# Shaping a minibinder for an Rhs protein

A tryptophan on one of the target's strands marks this binding site, with hydrophobic neighbours nearby and acidic loops alongside. The target is the type IV secretion protein Rhs from Nocardiopsis, possibly a single domain of it, and the binder is a 65-residue minibinder.

Target sequence: MDGDRPYWGFLATAEDGGRTRVRSVLDGREEGPVWGSESSGELVLQGMLHHAYDQVGPWHEWDGTDHLLSETSYDALGNRITDRRLDDAGNVAHEERYDPVRLWRAPDTGEDRPAPWLWF

Starting binder: MIFKFKDFTIEVKEEIDPETGNRYLSFRLIKPMKDPEFYFDFNYPLEGPEKEYSYRTYFRPRRRR

Co-folded model of the target and the binder:
């Protein structure tokens, strides 16, 4: 890359069932917000990617009729932390929690810790 | 730049930080829901001595208890 400007844009891919997934390209890397829609344009997916850790932050799935199906949270290092499934009334019907595998090394203490700032 | 879909909208703007003069991208996703409204904001620095990754998502619970 010869440019002195960062690049940004979007990659749209067709998926099974006529769905579309749009990924952000930021600074030449697949990174940032992700969206998914049904063939008719309803939102079915929202999340975010990091070029090194893949899924980070909050991820949401809908059934295409305005009903949230799942919330999955990842920390800044791509660790899955919580996974929630919702029922038709929007209540949490099932929730699993996970321990992080990748830890952040605190530079001032040298201690390994969970990533300190991903929540919602 | 605005991408309109059947039941949600994505707005992407390239903006300039007035304090630093550096460009950044502002993403905003809005999905109207009866209650609550879902939205997602994300800012990505395009310039500067250090690019920082900042995530901000607002999703209100459908019920408190």
């Amino acid at each position: 890359m010869d440019g002195d400007r960062p690049y940004w844009g979007f990659l749209a891919t067709a998926e099974d069932g006529g769905r579309t997934r749009v990924r952000s390209v930021l600074d030449g890397r697949e990174e940032g917000p992700v969206w998914g829609s049904e063939s008719s344009g309803e939102l079915v997916l929202q999340g975010m990617l990091h070029h090194a850790y893949d899924q980070v932050g909050p991820w949401h799935e809908w059934d295409g009729t305005d009903h949230l199906l799942s919330e999955t949270s990842y920390d800044a290092l791509g660790n899955r932390i919580t996974d929630r499934r919702l029922d038709d009334a929007g209540n949490v019907a099932h929730e699993e929690r996970y321990d992080p595998v990748r830890l952040w090394r605190a530079p001032d203490t040298g201690e390994d810790r969970p990533a300190p700032w991903l929540w919602f | 730049m605005i991408f309109k879909f059947k039941d949600f909208t994505i707005e992407v703007k390239e903006e300039i930080d007035p304090e630093t003069g550096n460009r950044y991208l502002s993403f905003r996703l809005i999905k109207p829901m009866k209650d609550p409204e879902f939205y997602f904001d994300f800012n990505y620095p395009l310039e500067g001595p250090e690019k920082e990754y900042s995530y901000r998502t607002y999703f209100r619970p459908r019920r408190r208890r």

All structures and binding effects here are computed, and only experiments could confirm them. Each variant mutates the baseline, the best binder so far, which changes only where stated.

## Variant 1

Q: Binder Phe38, on strand 4, rests against target His60. Does p.Phe38Ile weaken binding?

A: No, predicted binding looks unaffected. Isoleucine still meets His60, suggesting that this contact needs no aromatic ring.

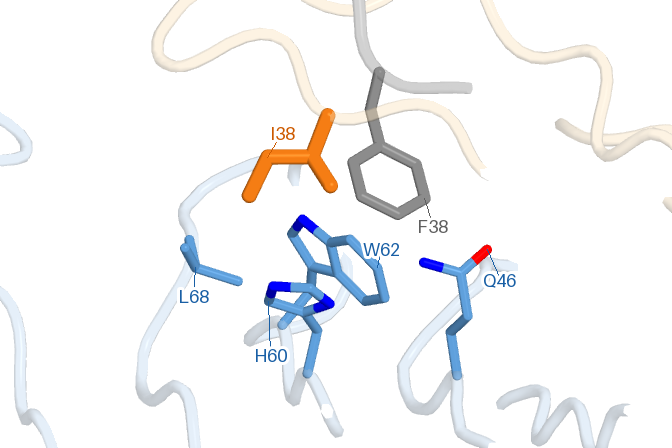
p.Phe38Ile near Gln46, His60 and Trp62, with the old side chain gray, the new one orange and target residues blue. Only one of the repeated predictions is pictured each time, with dashes for its possible hydrogen bonds; the description keeps to bonds found in a majority of the models.

## Variant 2

Q: Binder Leu29, on strand 3, contacts target Trp35 and Leu43, while loop residue Lys34 grazes target Asp66. How does p.Leu29Ala/p.Lys34Met alter recognition?

A: Predicted recognition worsens. No reliable pose emerges, so lost hydrophobic bulk and lost charge are only possible explanations.

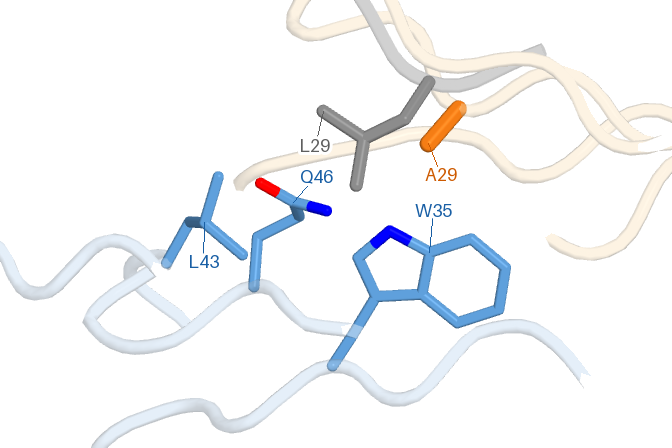
p.Leu29Ala near target Trp35, Leu43 and Gln46.

## Variant 3

Q: Binder Tyr55, on strand 5, lies against target Met48, Val56 and Leu118. Does p.Tyr55Leu compromise recognition?

A: No, predicted recognition is about the same. Leucine only brushes target His50, so the tyrosine's contacts appear dispensable.

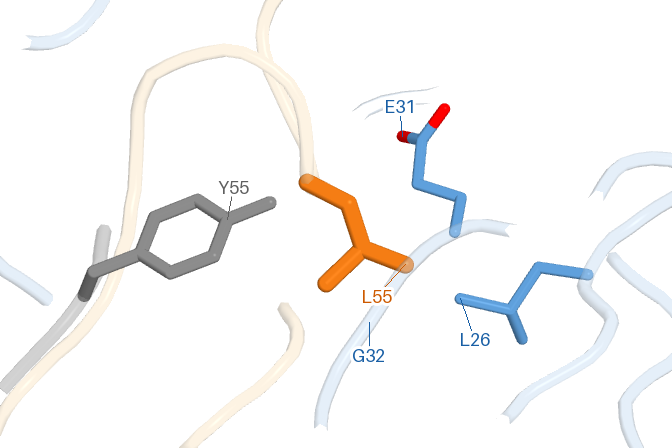
p.Tyr55Leu near target Leu26, Glu31 and Gly32, with the old binder overlaid on the new pose.

## Variant 4

Q: Binder loop residue Asp7 touches target Glu42 and hydrogen-bonds to the target's Leu43 backbone. After p.Asp7Asn, how well does the binder bind?

A: Probably better, by prediction, and this becomes the baseline. Asparagine keeps both contacts and likely relieves repulsion from Glu42. Binder Lys31 gains a hydrogen bond to the target's Thr65 backbone.

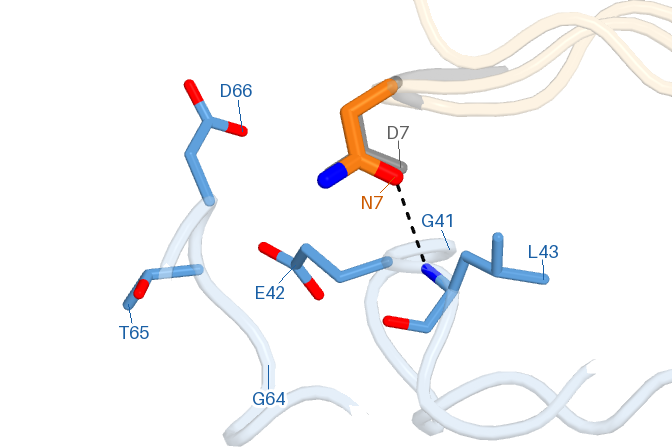
p.Asp7Asn near target Gly41, Glu42 and Leu43.

## Variant 5

Q: Binder loop residue Lys6 forms a salt bridge with target Glu42 and a backbone hydrogen bond with target Gly41. Does p.Lys6Arg weaken binding?

A: Yes, in the model it does. The pose shifts, and arginine bonds to the target's Ser39 backbone instead. Charge alone seems insufficient, as lysine's shape may fit better.

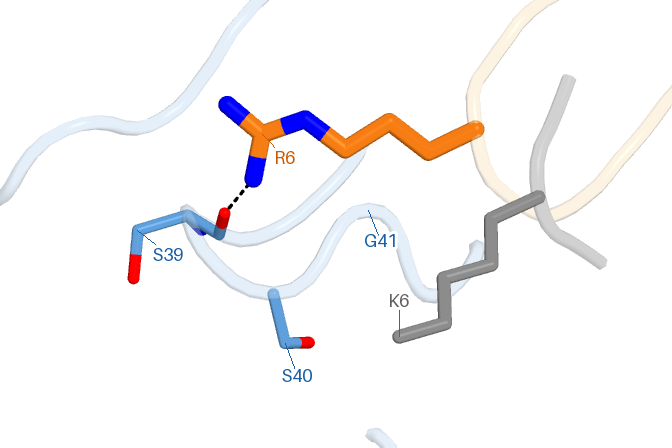
p.Lys6Arg near target Ser39, Ser40 and Gly41, with the old binder superposed on the new pose.

## Variant 6

Q: Binder loop residue Tyr53 leans on target Glu31. How does p.Tyr53Ile alter recognition?

A: Modelled recognition worsens. Isoleucine finds no lasting contact, the binder moves, and its Lys6 loses target Glu42. Tyrosine's longer reach may help hold the pose.

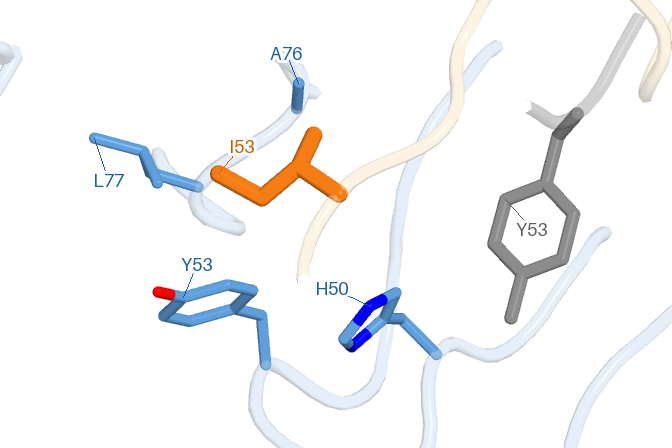
p.Tyr53Ile near target His50, Tyr53 and Leu77, with the old binder overlaid on the new pose.

## Variant 7

Q: On binder strand 3, Phe27 contacts target Phe10, Pro33 and Trp35, and Leu29 contacts target Trp35, Leu43 and Gln46. Does p.Phe27Ile/p.Leu29Asn compromise recognition?

A: Yes, predicted recognition suffers. In a shifted pose, Ile27 retains only Pro33 and Asn29 has no steady partner. Uncovering Trp35 is a plausible cause, though neither mutation is tested alone.

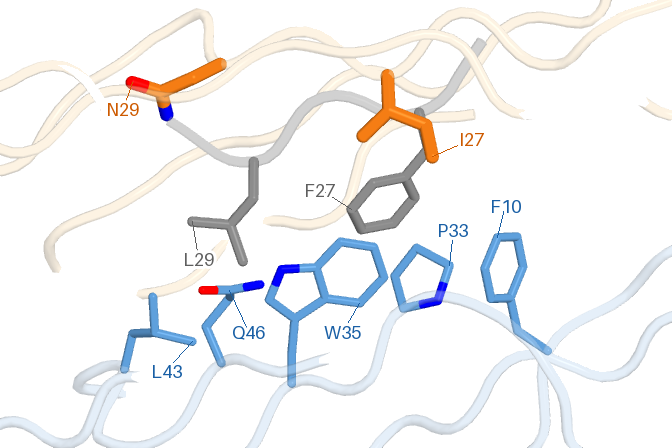
p.Phe27Ile/p.Leu29Asn near target Phe10, Pro33, Trp35 and Leu43.

## Variant 8

Q: On binder strand 4, Phe38 now meets target Gln46, His60 and Trp62, and Phe42 meets target Leu26, Gly32, Pro33 and Met48. After p.Phe38Glu/p.Phe42His, how well does the binder bind?

A: Probably less well, the model suggests. Both positions disengage and the pose moves. These more polar side chains likely suit the largely hydrophobic surface poorly, but their effects cannot be separated.

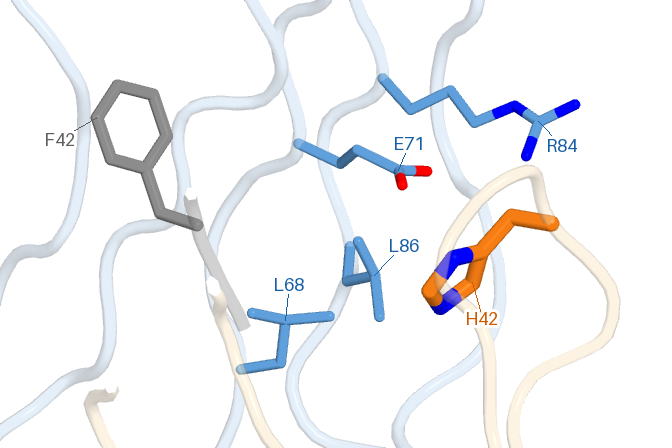
p.Phe42His near target Leu68, Glu71 and Arg84, with the old binder superposed on the new pose.

## Variant 9

Q: Binder loop residue Met33 rests on target Asp66. Does p.Met33Ala weaken binding?

A: Yes, predicted binding weakens. Alanine makes no steady contact, and binder Lys6 loses its salt bridge as the pose shifts. Methionine's length may brace this edge.

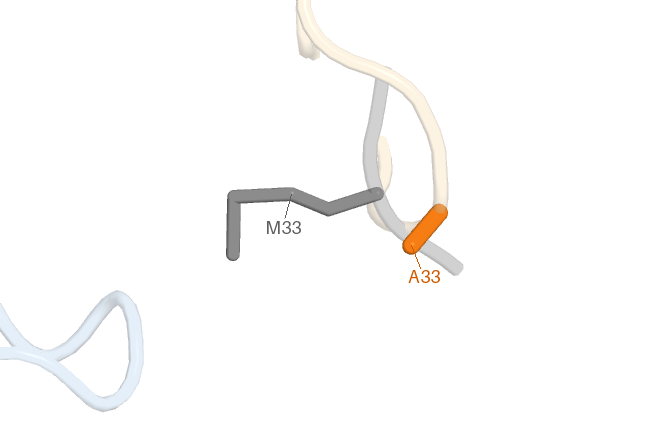
p.Met33Ala, with the old binder overlaid on the new pose and no target residue close enough to draw.

## Variant 10

Q: Binder loop residue Glu47 has no steady target contact. How does p.Glu47Asp alter recognition?

A: Predicted recognition improves, and the mutation joins the baseline. Aspartate also lacks a stable partner, so the contacts leave the gain unexplained.

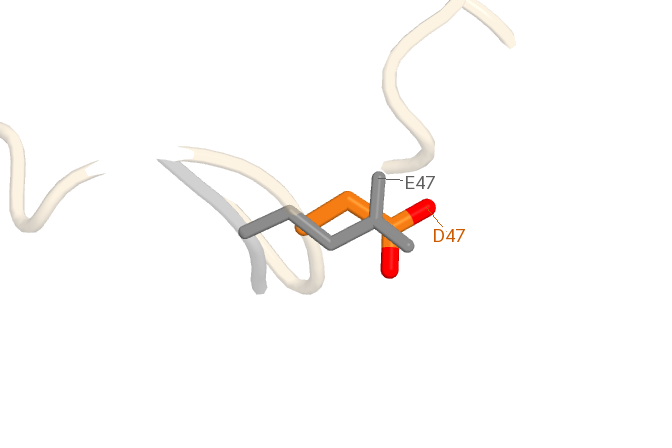
p.Glu47Asp, with no target residue near enough to show.

## Variant 11

Q: Binder Val12, on strand 2, sits against target Trp8 and Phe10. Does p.Val12Lys compromise recognition?

A: Yes, predicted recognition is severely compromised. Lysine still touches both rings, but probably at the cost of burying a charge. Binder Tyr44 also loses its hydrogen bond to target Asp27.

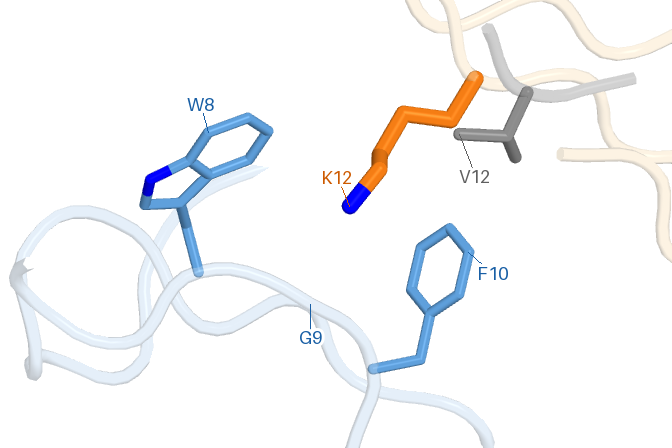
p.Val12Lys near target Trp8, Gly9 and Phe10.

## Variant 12

Q: Binder loop residue Phe5 skims target Trp35 and Gly41, while Leu29 contacts target Trp35 and Leu43. After p.Phe5Pro/p.Leu29Ile, how well does the binder bind?

A: Probably less well, by prediction. Pro5 only skims Gly41, and Ile29 keeps Trp35 but loses Leu43. Either a constrained loop or isoleucine's different branching could be responsible.

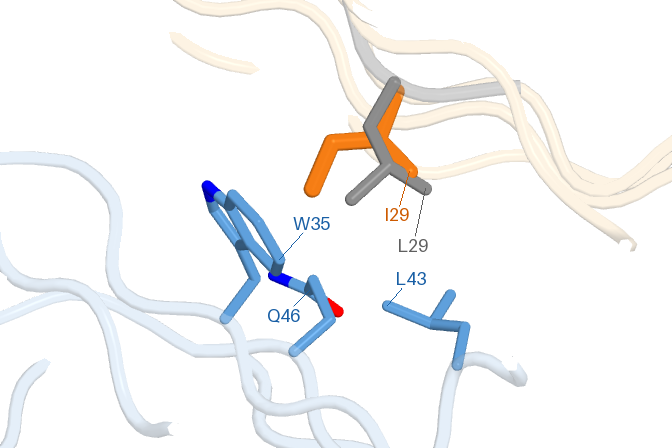
p.Leu29Ile near target Trp35, Leu43 and Gln46.

## Variant 13

Q: Binder Phe5 lies lightly against target Trp35 and Gly41. Does p.Phe5Tyr weaken binding?

A: Yes, computed binding weakens. The binder adopts a different pose, with tyrosine on target Ala12 and Thr20. The original arrangement may not accommodate the added hydroxyl.

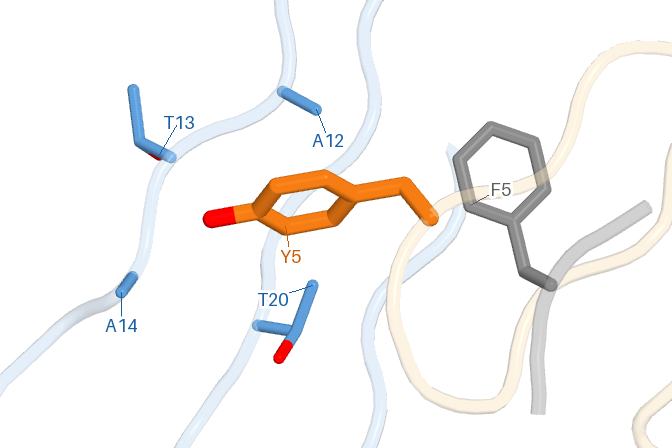
p.Phe5Tyr near target Ala12 and Thr20, with the old binder superposed on the new pose.

## Variant 14

Q: Binder Phe40, on strand 4, covers target Pro33, Gln46 and Met48. How does p.Phe40Arg alter recognition?

A: Predicted recognition worsens. The pose shifts, and arginine only grazes Gln46 and Met48. A flexible, charged chain probably cannot replace the ring's hydrophobic packing.

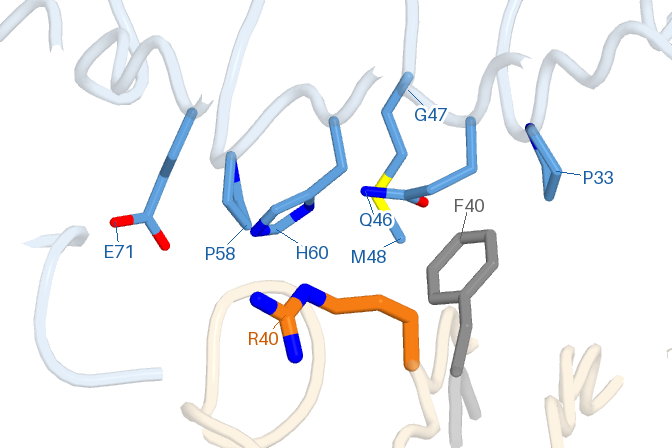
p.Phe40Arg near target Pro33, Gln46 and Met48.

## Variant 15

Q: Binder Pro32, on strand 3, has no steady target contact, while Phe59, on strand 5, meets target His60 and Leu68. Does p.Pro32Ser/p.Phe59Tyr compromise recognition?

A: No, predicted recognition improves, and both mutations enter the baseline. Ser32 brushes target Asp66, and Tyr59 lightly touches target His60, Leu68 and Glu71. A new salt bridge between binder Asp47 and target Arg5 may help, but neither mutation can be credited alone.

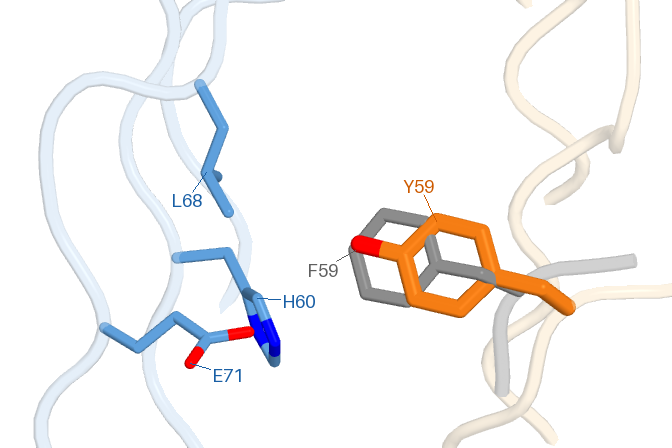
p.Phe59Tyr near target His60, Leu68 and Glu71.

## Variant 16

Q: On binder strand 4, Pro36 has no steady target contact, and Phe38 contacts target Gln46, His60 and Trp62. After p.Pro36Lys/p.Phe38Tyr, how well does the binder bind?

A: Probably better, the model suggests, and both mutations are kept. Tyr38 preserves the packing and adds hydrogen bonds to Gln46 and His60. These plausibly help, although Lys36, still without a partner, could contribute indirectly.

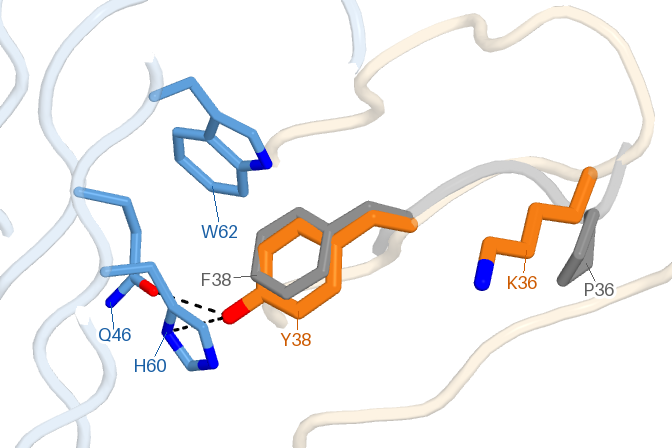
p.Pro36Lys/p.Phe38Tyr near target Gln46, His60 and Trp62.

## The resulting binder

The best design carries p.Asp7Asn/p.Pro32Ser/p.Pro36Lys/p.Phe38Tyr/p.Glu47Asp/p.Phe59Tyr. It is predicted to bind far better than the starting binder, with a confidently modelled interface.

Final binder: MIFKFKNFTIEVKEEIDPETGNRYLSFRLIKSMKDKEYYFDFNYPLDGPEKEYSYRTYYRPRRRR

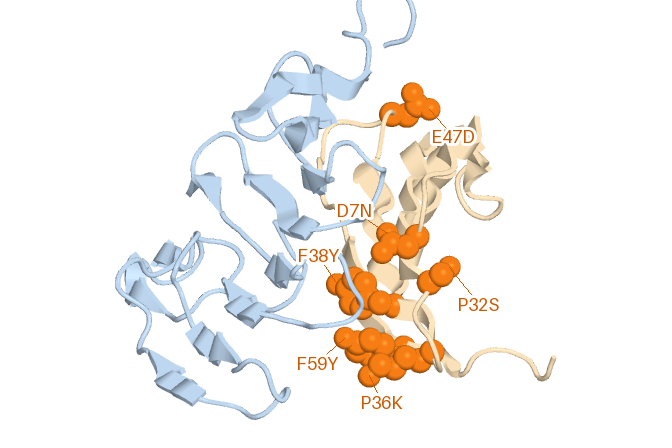
The final complex, with the target pale blue, the binder pale orange and side chains that differ from the start as orange spheres.

## What this target wants

The predictions favor a hydrophobic binder face. Val12 covers target Trp8 and Phe10, Phe27 and Leu29 cover target Trp35, and Phe40 and Phe42 cover target Pro33 and Met48. Charge at binder position 12 or 40 is disfavored, especially at 12. Evidence for positions 27, 29 and 42 comes only from paired mutations.

Beside target Glu42, the predictions favor lysine at binder position 6 and neutral asparagine at 7. At position 38, isoleucine can stand in for phenylalanine, while tyrosine offers hydrogen bonds to target Gln46 and His60. Aspartate is preferred to glutamate at 47, and position 55 tolerates leucine.

The models also favor keeping binder Phe5, Met33 and Tyr53. Their contacts look modest, yet each single replacement tried moves the binder and weakens predicted binding.